The target is a DUF6894 domain-containing protein from an unclassified Methylobacterium.

Target sequence: MADPGTAAGAKLRLYFDLTDGQTILRDEEGVEVTDLDHALAEADAVLGELHGYEVGWSLVIRDQAGAVLAQLPVRP

Starting antibody Fv, with the heavy (H:) and light (L:) chains each numbered sequentially: VH: QVQLQQSGAELVRPGTSVKISCKASGYSFTSYMIGWVKQRPGHGLEWIGDIFPYNDFINYNEKFKGKATLTADTSSSTAYMQLSSLTSEDSAVYFCATPTLDGDYWGQGTTLTVSS VL: DIQMTQSSSSFSVSLGDRTTITCKASEDILYFLAWFQQKPGNAPRLLISGADTLHTGVPSRFSGSGSGKDYTLSITSLQTEDVATYYCQQNSKLPPTFGGGTKLEIK

Computed backbone of the complex, before any changes:
Amino acid sequence: MADPGTAAGAKLRLYFDLTDGQTILRDEEGVEVTDLDHALAEADAVLGELHGYEVGWSLVIRDQAGAVLAQLPVRP
Amino acid sequence: QVQLQQSGAELVRPGTSVKISCKASGYSFTSYMIGWVKQRPGHGLEWIGDIFPYNDFINYNEKFKGKATLTADTSSSTAYMQLSSLTSEDSAVYFCATPTLDGDYWGQGTTLTVSS
Amino acid sequence: DIQMTQSSSSFSVSLGDRTTITCKASEDILYFLAWFQQKPGNAPRLLISGADTLHTGVPSRFSGSGSGKDYTLSITSLQTEDVATYYCQQNSKLPPTFGGGTKLEIK
């Protein structure tokens, strides 16, 4: 998404879902981030707090259209 | 100038396999998922699956599990889709596509014709 | 799977007119709805994401609206370059699914 007024400081809203391939725990609100690195840092923070999830779960980063930009397994 | 360049049209016999390539340039290939879409005349668009080249995580539409196999080669920045046990139902145009933060990019399409 | 239904397969419209294309989901997809334009021989082109957000470079005569299960794409002041097939897509649940498409033609 282009910011028509400025190039700097643009915000993105990305969505951080959890899934095991059958169940989807949707992030309905989303998180404002400044870029993909910020989104990955947010993802790493969430992954570090996800204790008790079994193998097969992953974190899915989506854009506003719902397109999956990245997918990271939750813990080995 | 992001580009997804797909391999050329294929004419193949039923029961065989085909491997379609999608070579990416102009962006970081490993940073984004890349997906595959089937289009048959009169049947619209169907999502087949996607792959994250960084870690090879793959999602398949259950309809295409066993039919399609997705791989990615980071050294050549190329995604591949193999279609197996081909039938006339597999005749279609196949697109690769990558939704990125900077844009939504699609390959030019690869026409597959499975003839008996 | 979530079914996406576009009730009209084609419309004939006059240049300069306003038209709308509708898309209905079989279940609530919130706002995870995109609209694509496709011309013969080309790949689809993203027009709108998040139901109402215009993609960069898309003319402002395109707009989207809707919520829940019901969504619309509006084109005001139809131009010749708008002759195409339009698809909606949900990406609320895997697998993402597309509507059957709506072809716009000039009267």

All structures and outcomes here come from computed predictions of the interface, with no affinity measured.

The first step makes the mutation H:N55→Q in CDR-H2, which is predicted to bind much worse than the starting design, our initial reference. The asparagine forms a hydrogen bond to the backbone of target Q71, in a β-strand. With glutamine, the antibody can no longer be placed on the target with confidence. The amide is still there but sits one methylene farther out, so the bond may depend on a precise reach. The starting design remains the reference.

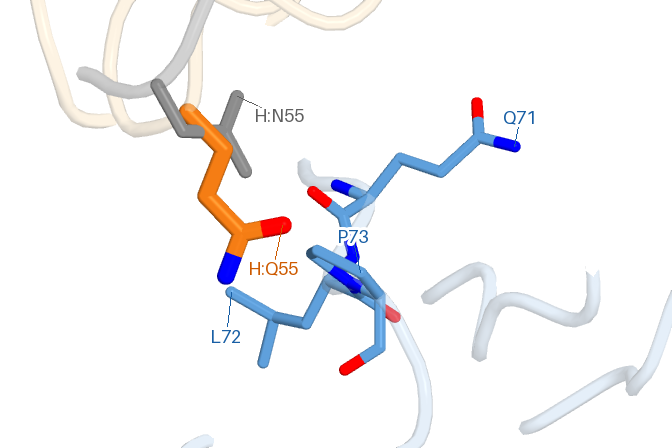
H:N55→Q near target Q71, L72 and P73, with the variant overlaid on the reference's pose, the old side chain in gray, the new one in orange and target residues in blue. The close-ups each come from a single predicted structure, whose polar contacts are dashed; the text follows the consensus of the predictions, so the two can differ.

At the same position, H:N55→A is expected to hurt badly. Alanine has no side-chain group to offer the backbone of target Q71, and again no reliable binding arrangement emerges. Since lengthening the side chain and trimming it are both costly, the site seems to need a polar group at just the distance asparagine provides. H:N55 stays.

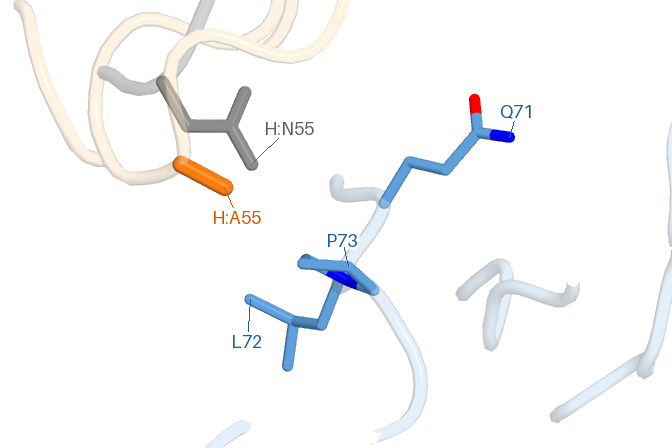
H:N55→A beside target Q71, L72 and P73.

H:F52→N, also in CDR-H2, is predicted to destabilize the complex severely. In the reference, the phenyl ring lies against target A70, Q71 and L72, covering a stretch of the same strand. The variant's placement is too uncertain to read contacts from. A small amide probably cannot replace that broad nonpolar surface, and the phenylalanine is retained.

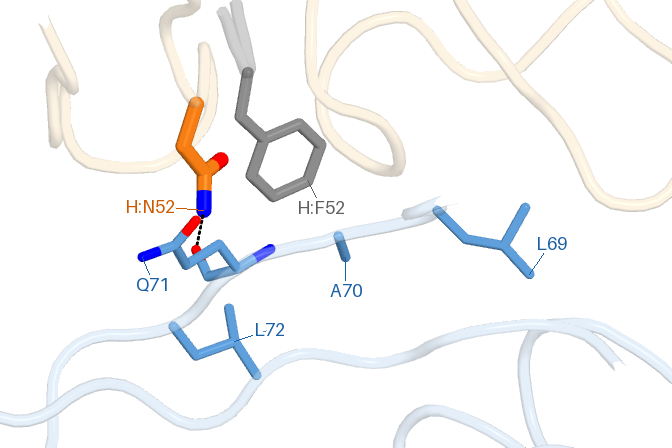
H:F52→N with target L69, A70, Q71 and L72.

In CDR-H3, the mutation H:L101→W is predicted to bind far more weakly. The leucine nestles among target L12, L36 and L69, a hydrophobic patch where strands and a helix come together. With tryptophan, the model finds no convincing way to dock the antibody. Tryptophan is hydrophobic too, so the likely trouble is the size and rigid shape of its ring system. It is not carried forward.

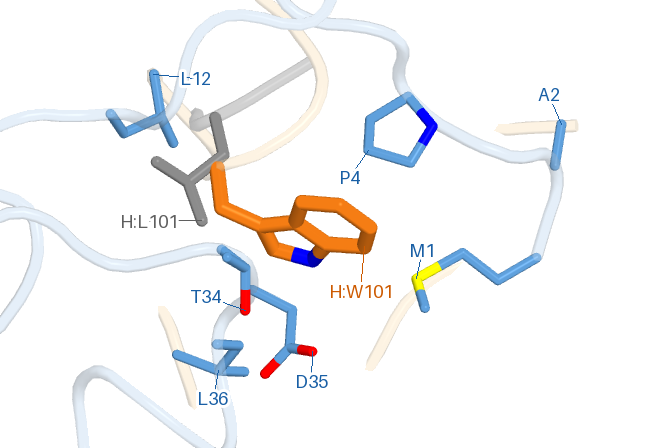
H:L101→W with target M1, A2, P4, L12, T34, D35 and L36.

H:L101→E is predicted to be very harmful. The contacts with the three target leucines give way to a complex whose geometry is uncertain. Glutamate is much closer to leucine in size, but it would bring a negative charge into greasy surroundings, where shedding water is expensive. Together, the two substitutions suggest that this patch selects for both moderate size and nonpolar character, and the reference keeps H:L101.

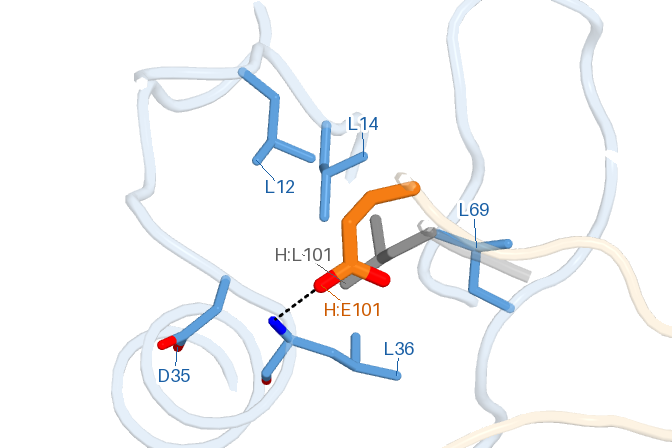
H:L101→E among target L12, L14, D35, L36 and L69.

The next step, H:M33→F in CDR-H1, is predicted to bind much worse. Methionine runs along target V68, L69, A70 and Q71, while its main chain forms a hydrogen bond with the main chain of target L69. The phenylalanine variant yields no dependable model of the complex. A flexible chain can mold itself to a strand, whereas a stiff ring may hold the two backbones too far apart to pair. The reference is unchanged.

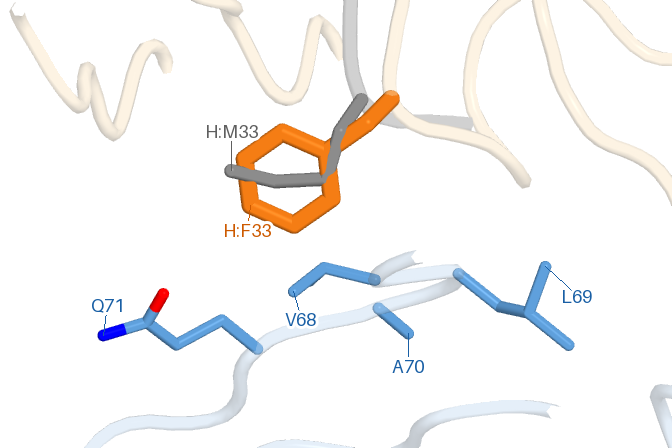
H:M33→F alongside target V68, L69, A70 and Q71.

On the light chain, L:K93→G in CDR-L3 is predicted to bind better. The lysine only grazes target I24, and the glycine has no consistent contact with the target, so the contacts do not account for the gain. Glycine may let the loop adopt a more suitable shape, or it may help to remove a positive charge from the loop that faces target R26 and R62. This variant becomes the reference.

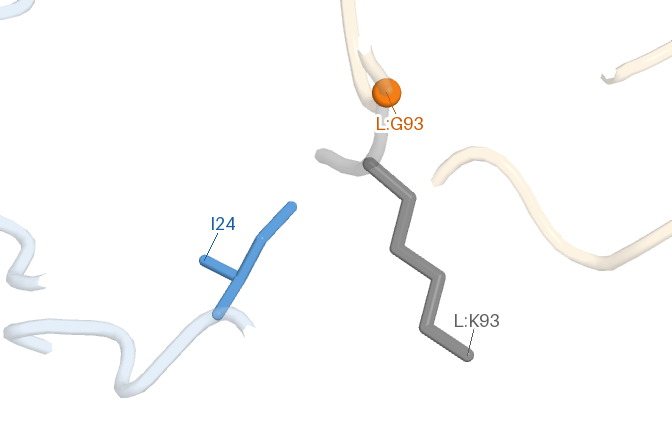
L:K93→G near target I24.

The paired mutations H:S31→N + L:S92→Y are predicted to stabilize the complex. In CDR-H1, the serine only brushes target L36, D37, L40 and L69. Asparagine reaches farther, resting against L36 and L40 on the target's helix and forming a hydrogen bond with D37, whose carboxylate is a natural partner for an amide donor. In CDR-L3, the serine had hydrogen bonds to target R26 through both side chain and backbone. The tyrosine gives these up, keeps the backbone bond to target R62 and lays its ring against target I24.

Neighboring residues adjust as well. L:Y31 gains a hydrogen bond to target R26 and L:G50 gains a main-chain bond with target A65, while L:F32 loses contact with both of those target residues. Neither mutation is tested alone, so the benefit cannot be assigned to either one. Both enter the reference.

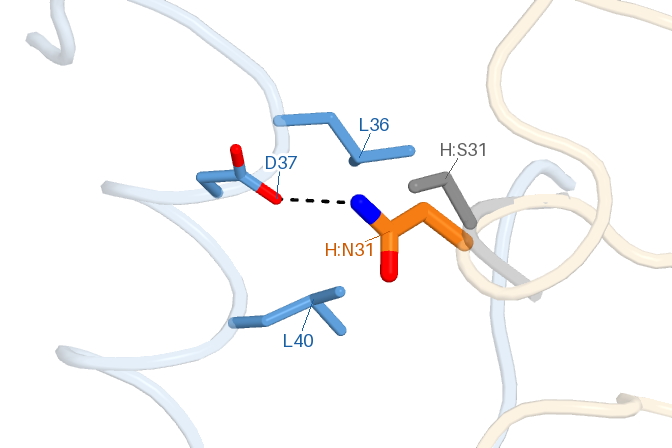
H:S31→N, one of the two mutations in this step, with target L36, D37 and L40.

Back in CDR-H2, H:F52→S is expected to hurt greatly. In the current reference, the ring bridges target L40 on the helix and A70, Q71 and L72 on the strand. Serine manages only a faint contact with Q71, and the antibody shifts on the target. H:N31 loses target D37 and L40, and H:Y32 loses target L36. New contacts from H:M33 to target V68 and from H:P99 to target A67 and L69 evidently do not compensate. As with asparagine here, a small polar side chain seems unable to anchor the heavy chain, so H:F52 stays.

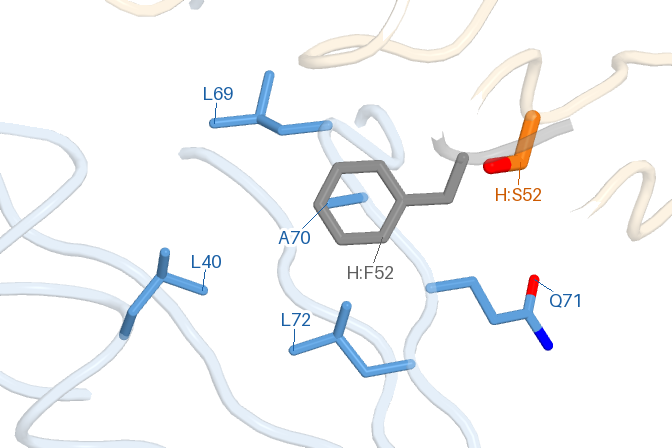
H:F52→S with target L40, L69, A70, Q71 and L72.

With H:F57→I, the antibody is predicted to bind far more weakly. This CDR-H2 phenylalanine spans target S58, Q71 and P73. Isoleucine still meets Q71 and P73 and adds L72, but no longer reaches S58. Elsewhere, H:N31 loses its hydrogen bond to target D37, and both H:N31 and H:F52 lose target L40, while H:M33 and H:P99 gain the same contacts as in the previous step. Hydrophobicity alone appears insufficient, and the long, flat ring may help seat the heavy chain against the helix. The mutation is dropped.

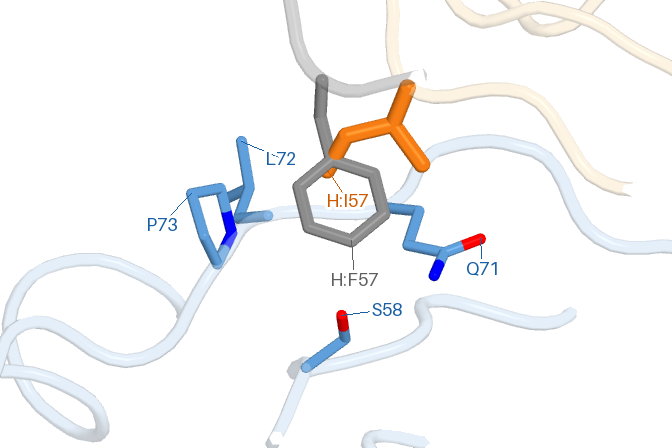
H:F57→I with target S58, Q71, L72 and P73.

H:N59→Y, farther along CDR-H2, is predicted to destabilize the complex markedly. The asparagine's hydrogen bond to target Q71 disappears, and the tyrosine offers only a glancing contact with target G21. Around target R26, L:Y92 gains a backbone hydrogen bond and a close contact, while L:L30 and L:Y31 lose their hold. The simplest reading is that a compact amide suits Q71 and a long phenol cannot stand in for it. The reference keeps H:N59.

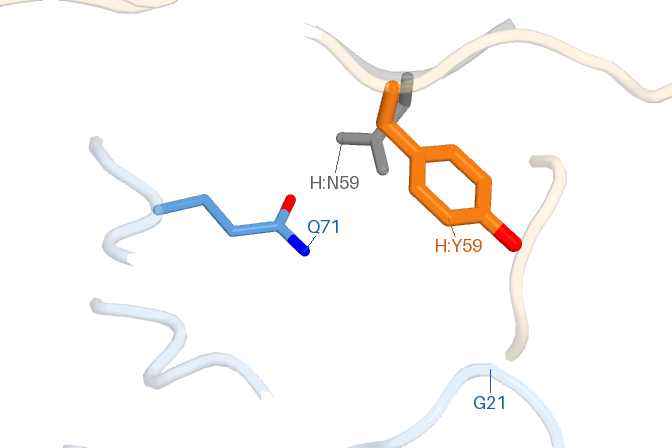
H:N59→Y with target G21 and Q71.

In CDR-L3, L:N91→L is predicted to bind more tightly. The asparagine has a backbone hydrogen bond to target R62 and a side-chain bond to the backbone of target G66. Leucine makes neither and simply rests against G66. Because glycine has no side chain, it leaves room for a close approach, and a nonpolar group may cover that spot at a lower desolvation cost than an amide.

The change spreads across the interface. H:L101 now reaches target L14, H:M33 meets target V68 and H:P99 meets target A67. Contacts are lost between H:N31 and target L36, H:Y54 and target L40, and L:L30 and target R26. A better seating of H:L101 in its hydrophobic patch could contribute to the gain. The variant is the new reference.

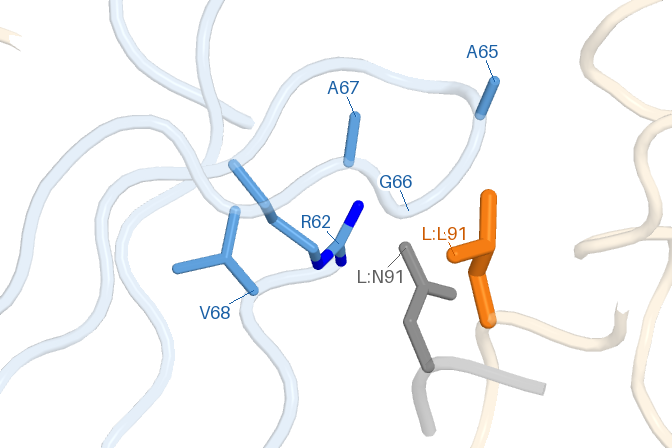
L:N91→L with target R62, A65, G66, A67 and V68.

The CDR-H3 mutation H:P99→R is predicted to bind worse. Proline and arginine both lie against target A67, so the contacts alone do not explain the loss. Proline may help hold the short loop that presents H:L101, and arginine brings a charge next to a small nonpolar residue that cannot balance it. The proline is kept.

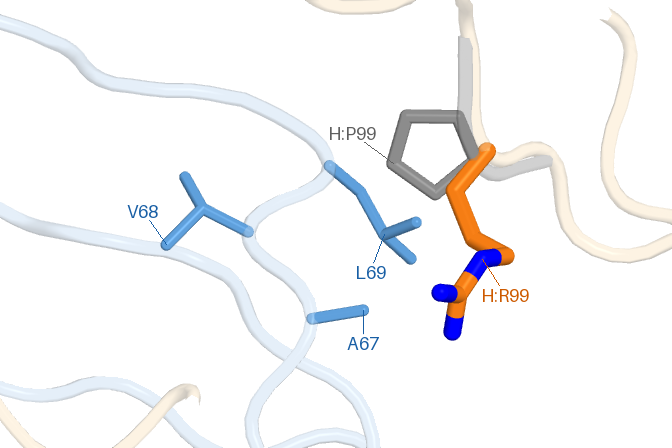
H:P99→R near target A67, V68 and L69.

L:F32→M in CDR-L1 is predicted to be harmless, with no clear gain either. Phenylalanine covers target R62, A65 and G66. Methionine lets go of R62 but stays against A65 and G66, which suggests that covering this target loop matters more than having an aromatic ring. With nothing gained, the reference keeps L:F32.

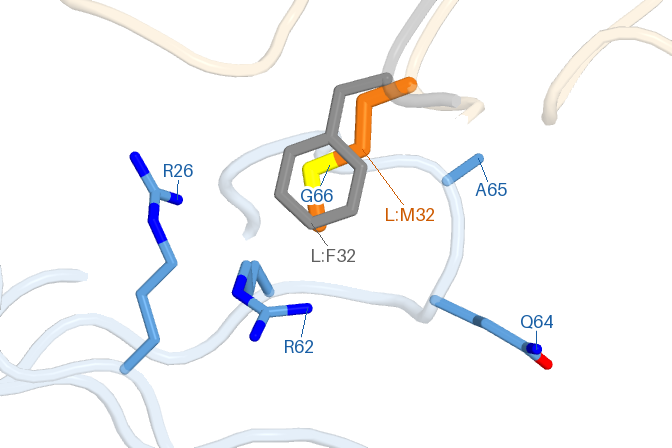
L:F32→M with target R26, R62, Q64, A65 and G66.

The step H:Y54→R in CDR-H2 is predicted to leave binding about the same. Tyrosine leans on target L72, whereas arginine makes only marginal contact with target L40 and D44. The nearby acid might seem an ideal partner, but no steady salt bridge appears. The position seems to contribute little, and the mutation is not adopted.

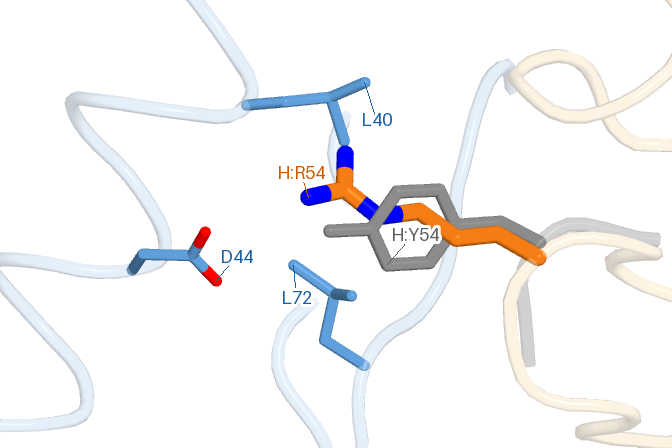
H:Y54→R with target L40, D44 and L72.

H:S28→T in CDR-H1 is expected to make no real difference. Neither serine nor threonine engages the target in a sustained way, and although nearby H:N31 regains its contact with target L36, the outcome does not move. That is consistent with a conservative change outside the binding surface. The reference stays as it is.

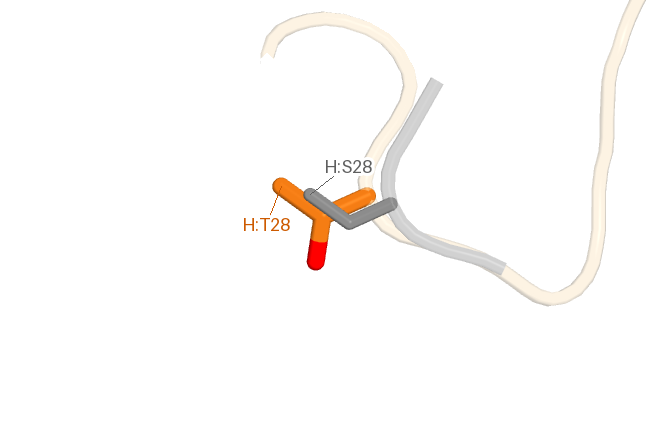
H:S28→T, with no target residue close enough to be drawn.

Returning to CDR-L1, L:F32→V is predicted to bind much more weakly. Where the ring covered target R62, A65 and G66, valine only skims A65 and G66, and H:L101 also loses its contact with target L14. Methionine is tolerated here and both replacements are nonpolar, so reach is the likely distinction: valine, short and branched close to the backbone, seems unable to span the gap. L:F32 is retained.

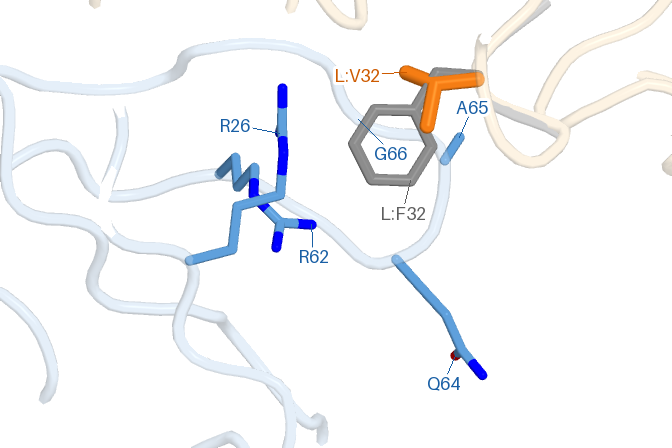
L:F32→V with target R26, R62, Q64, A65 and G66.

The best design overall is the reference established by L:N91→L, which carries H:S31→N + L:N91→L + L:S92→Y + L:K93→G. It is predicted to bind far better than the starting antibody, and its interface is modelled with confidence.

Final sequence: VH: QVQLQQSGAELVRPGTSVKISCKASGYSFTNYMIGWVKQRPGHGLEWIGDIFPYNDFINYNEKFKGKATLTADTSSSTAYMQLSSLTSEDSAVYFCATPTLDGDYWGQGTTLTVSS VL: DIQMTQSSSSFSVSLGDRTTITCKASEDILYFLAWFQQKPGNAPRLLISGADTLHTGVPSRFSGSGSGKDYTLSITSLQTEDVATYYCQQLYGLPPTFGGGTKLEIK

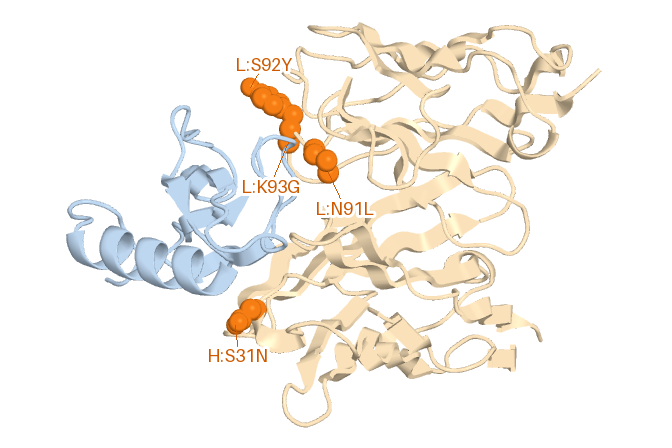
The whole final complex, with the target in pale blue, the antibody in pale orange and the side chains that differ from the start as orange spheres.

The predictions favor a binder that closely follows the target from V68 to P73. That means a flexible nonpolar side chain at H:M33, with its backbone paired to target L69, aromatic rings at H:F52 and H:F57, and short amides at H:N55 and H:N59 to form hydrogen bonds with target Q71. The patch of target L12, L14, L36 and L69 favors a medium-sized aliphatic residue at H:L101, with proline preferred to arginine at nearby H:P99.

On the light-chain side, the loop at target A65 and G66 favors nonpolar cover: leucine at L:91, and a side chain with the reach of phenylalanine or methionine at L:32. Glycine is preferred to lysine at L:93. H:N31 and L:Y92 are favored as a pair, and in the final model the asparagine bonds to target D37 while the tyrosine lies against target R26.

The predictions argue against adding charge or bulk at H:101, putting a ring at H:33, shrinking H:52, H:57 or L:32 to a short side chain, and altering the amides that meet target Q71. H:28 and H:54 tolerate the substitutions tried, but show no predicted benefit from them.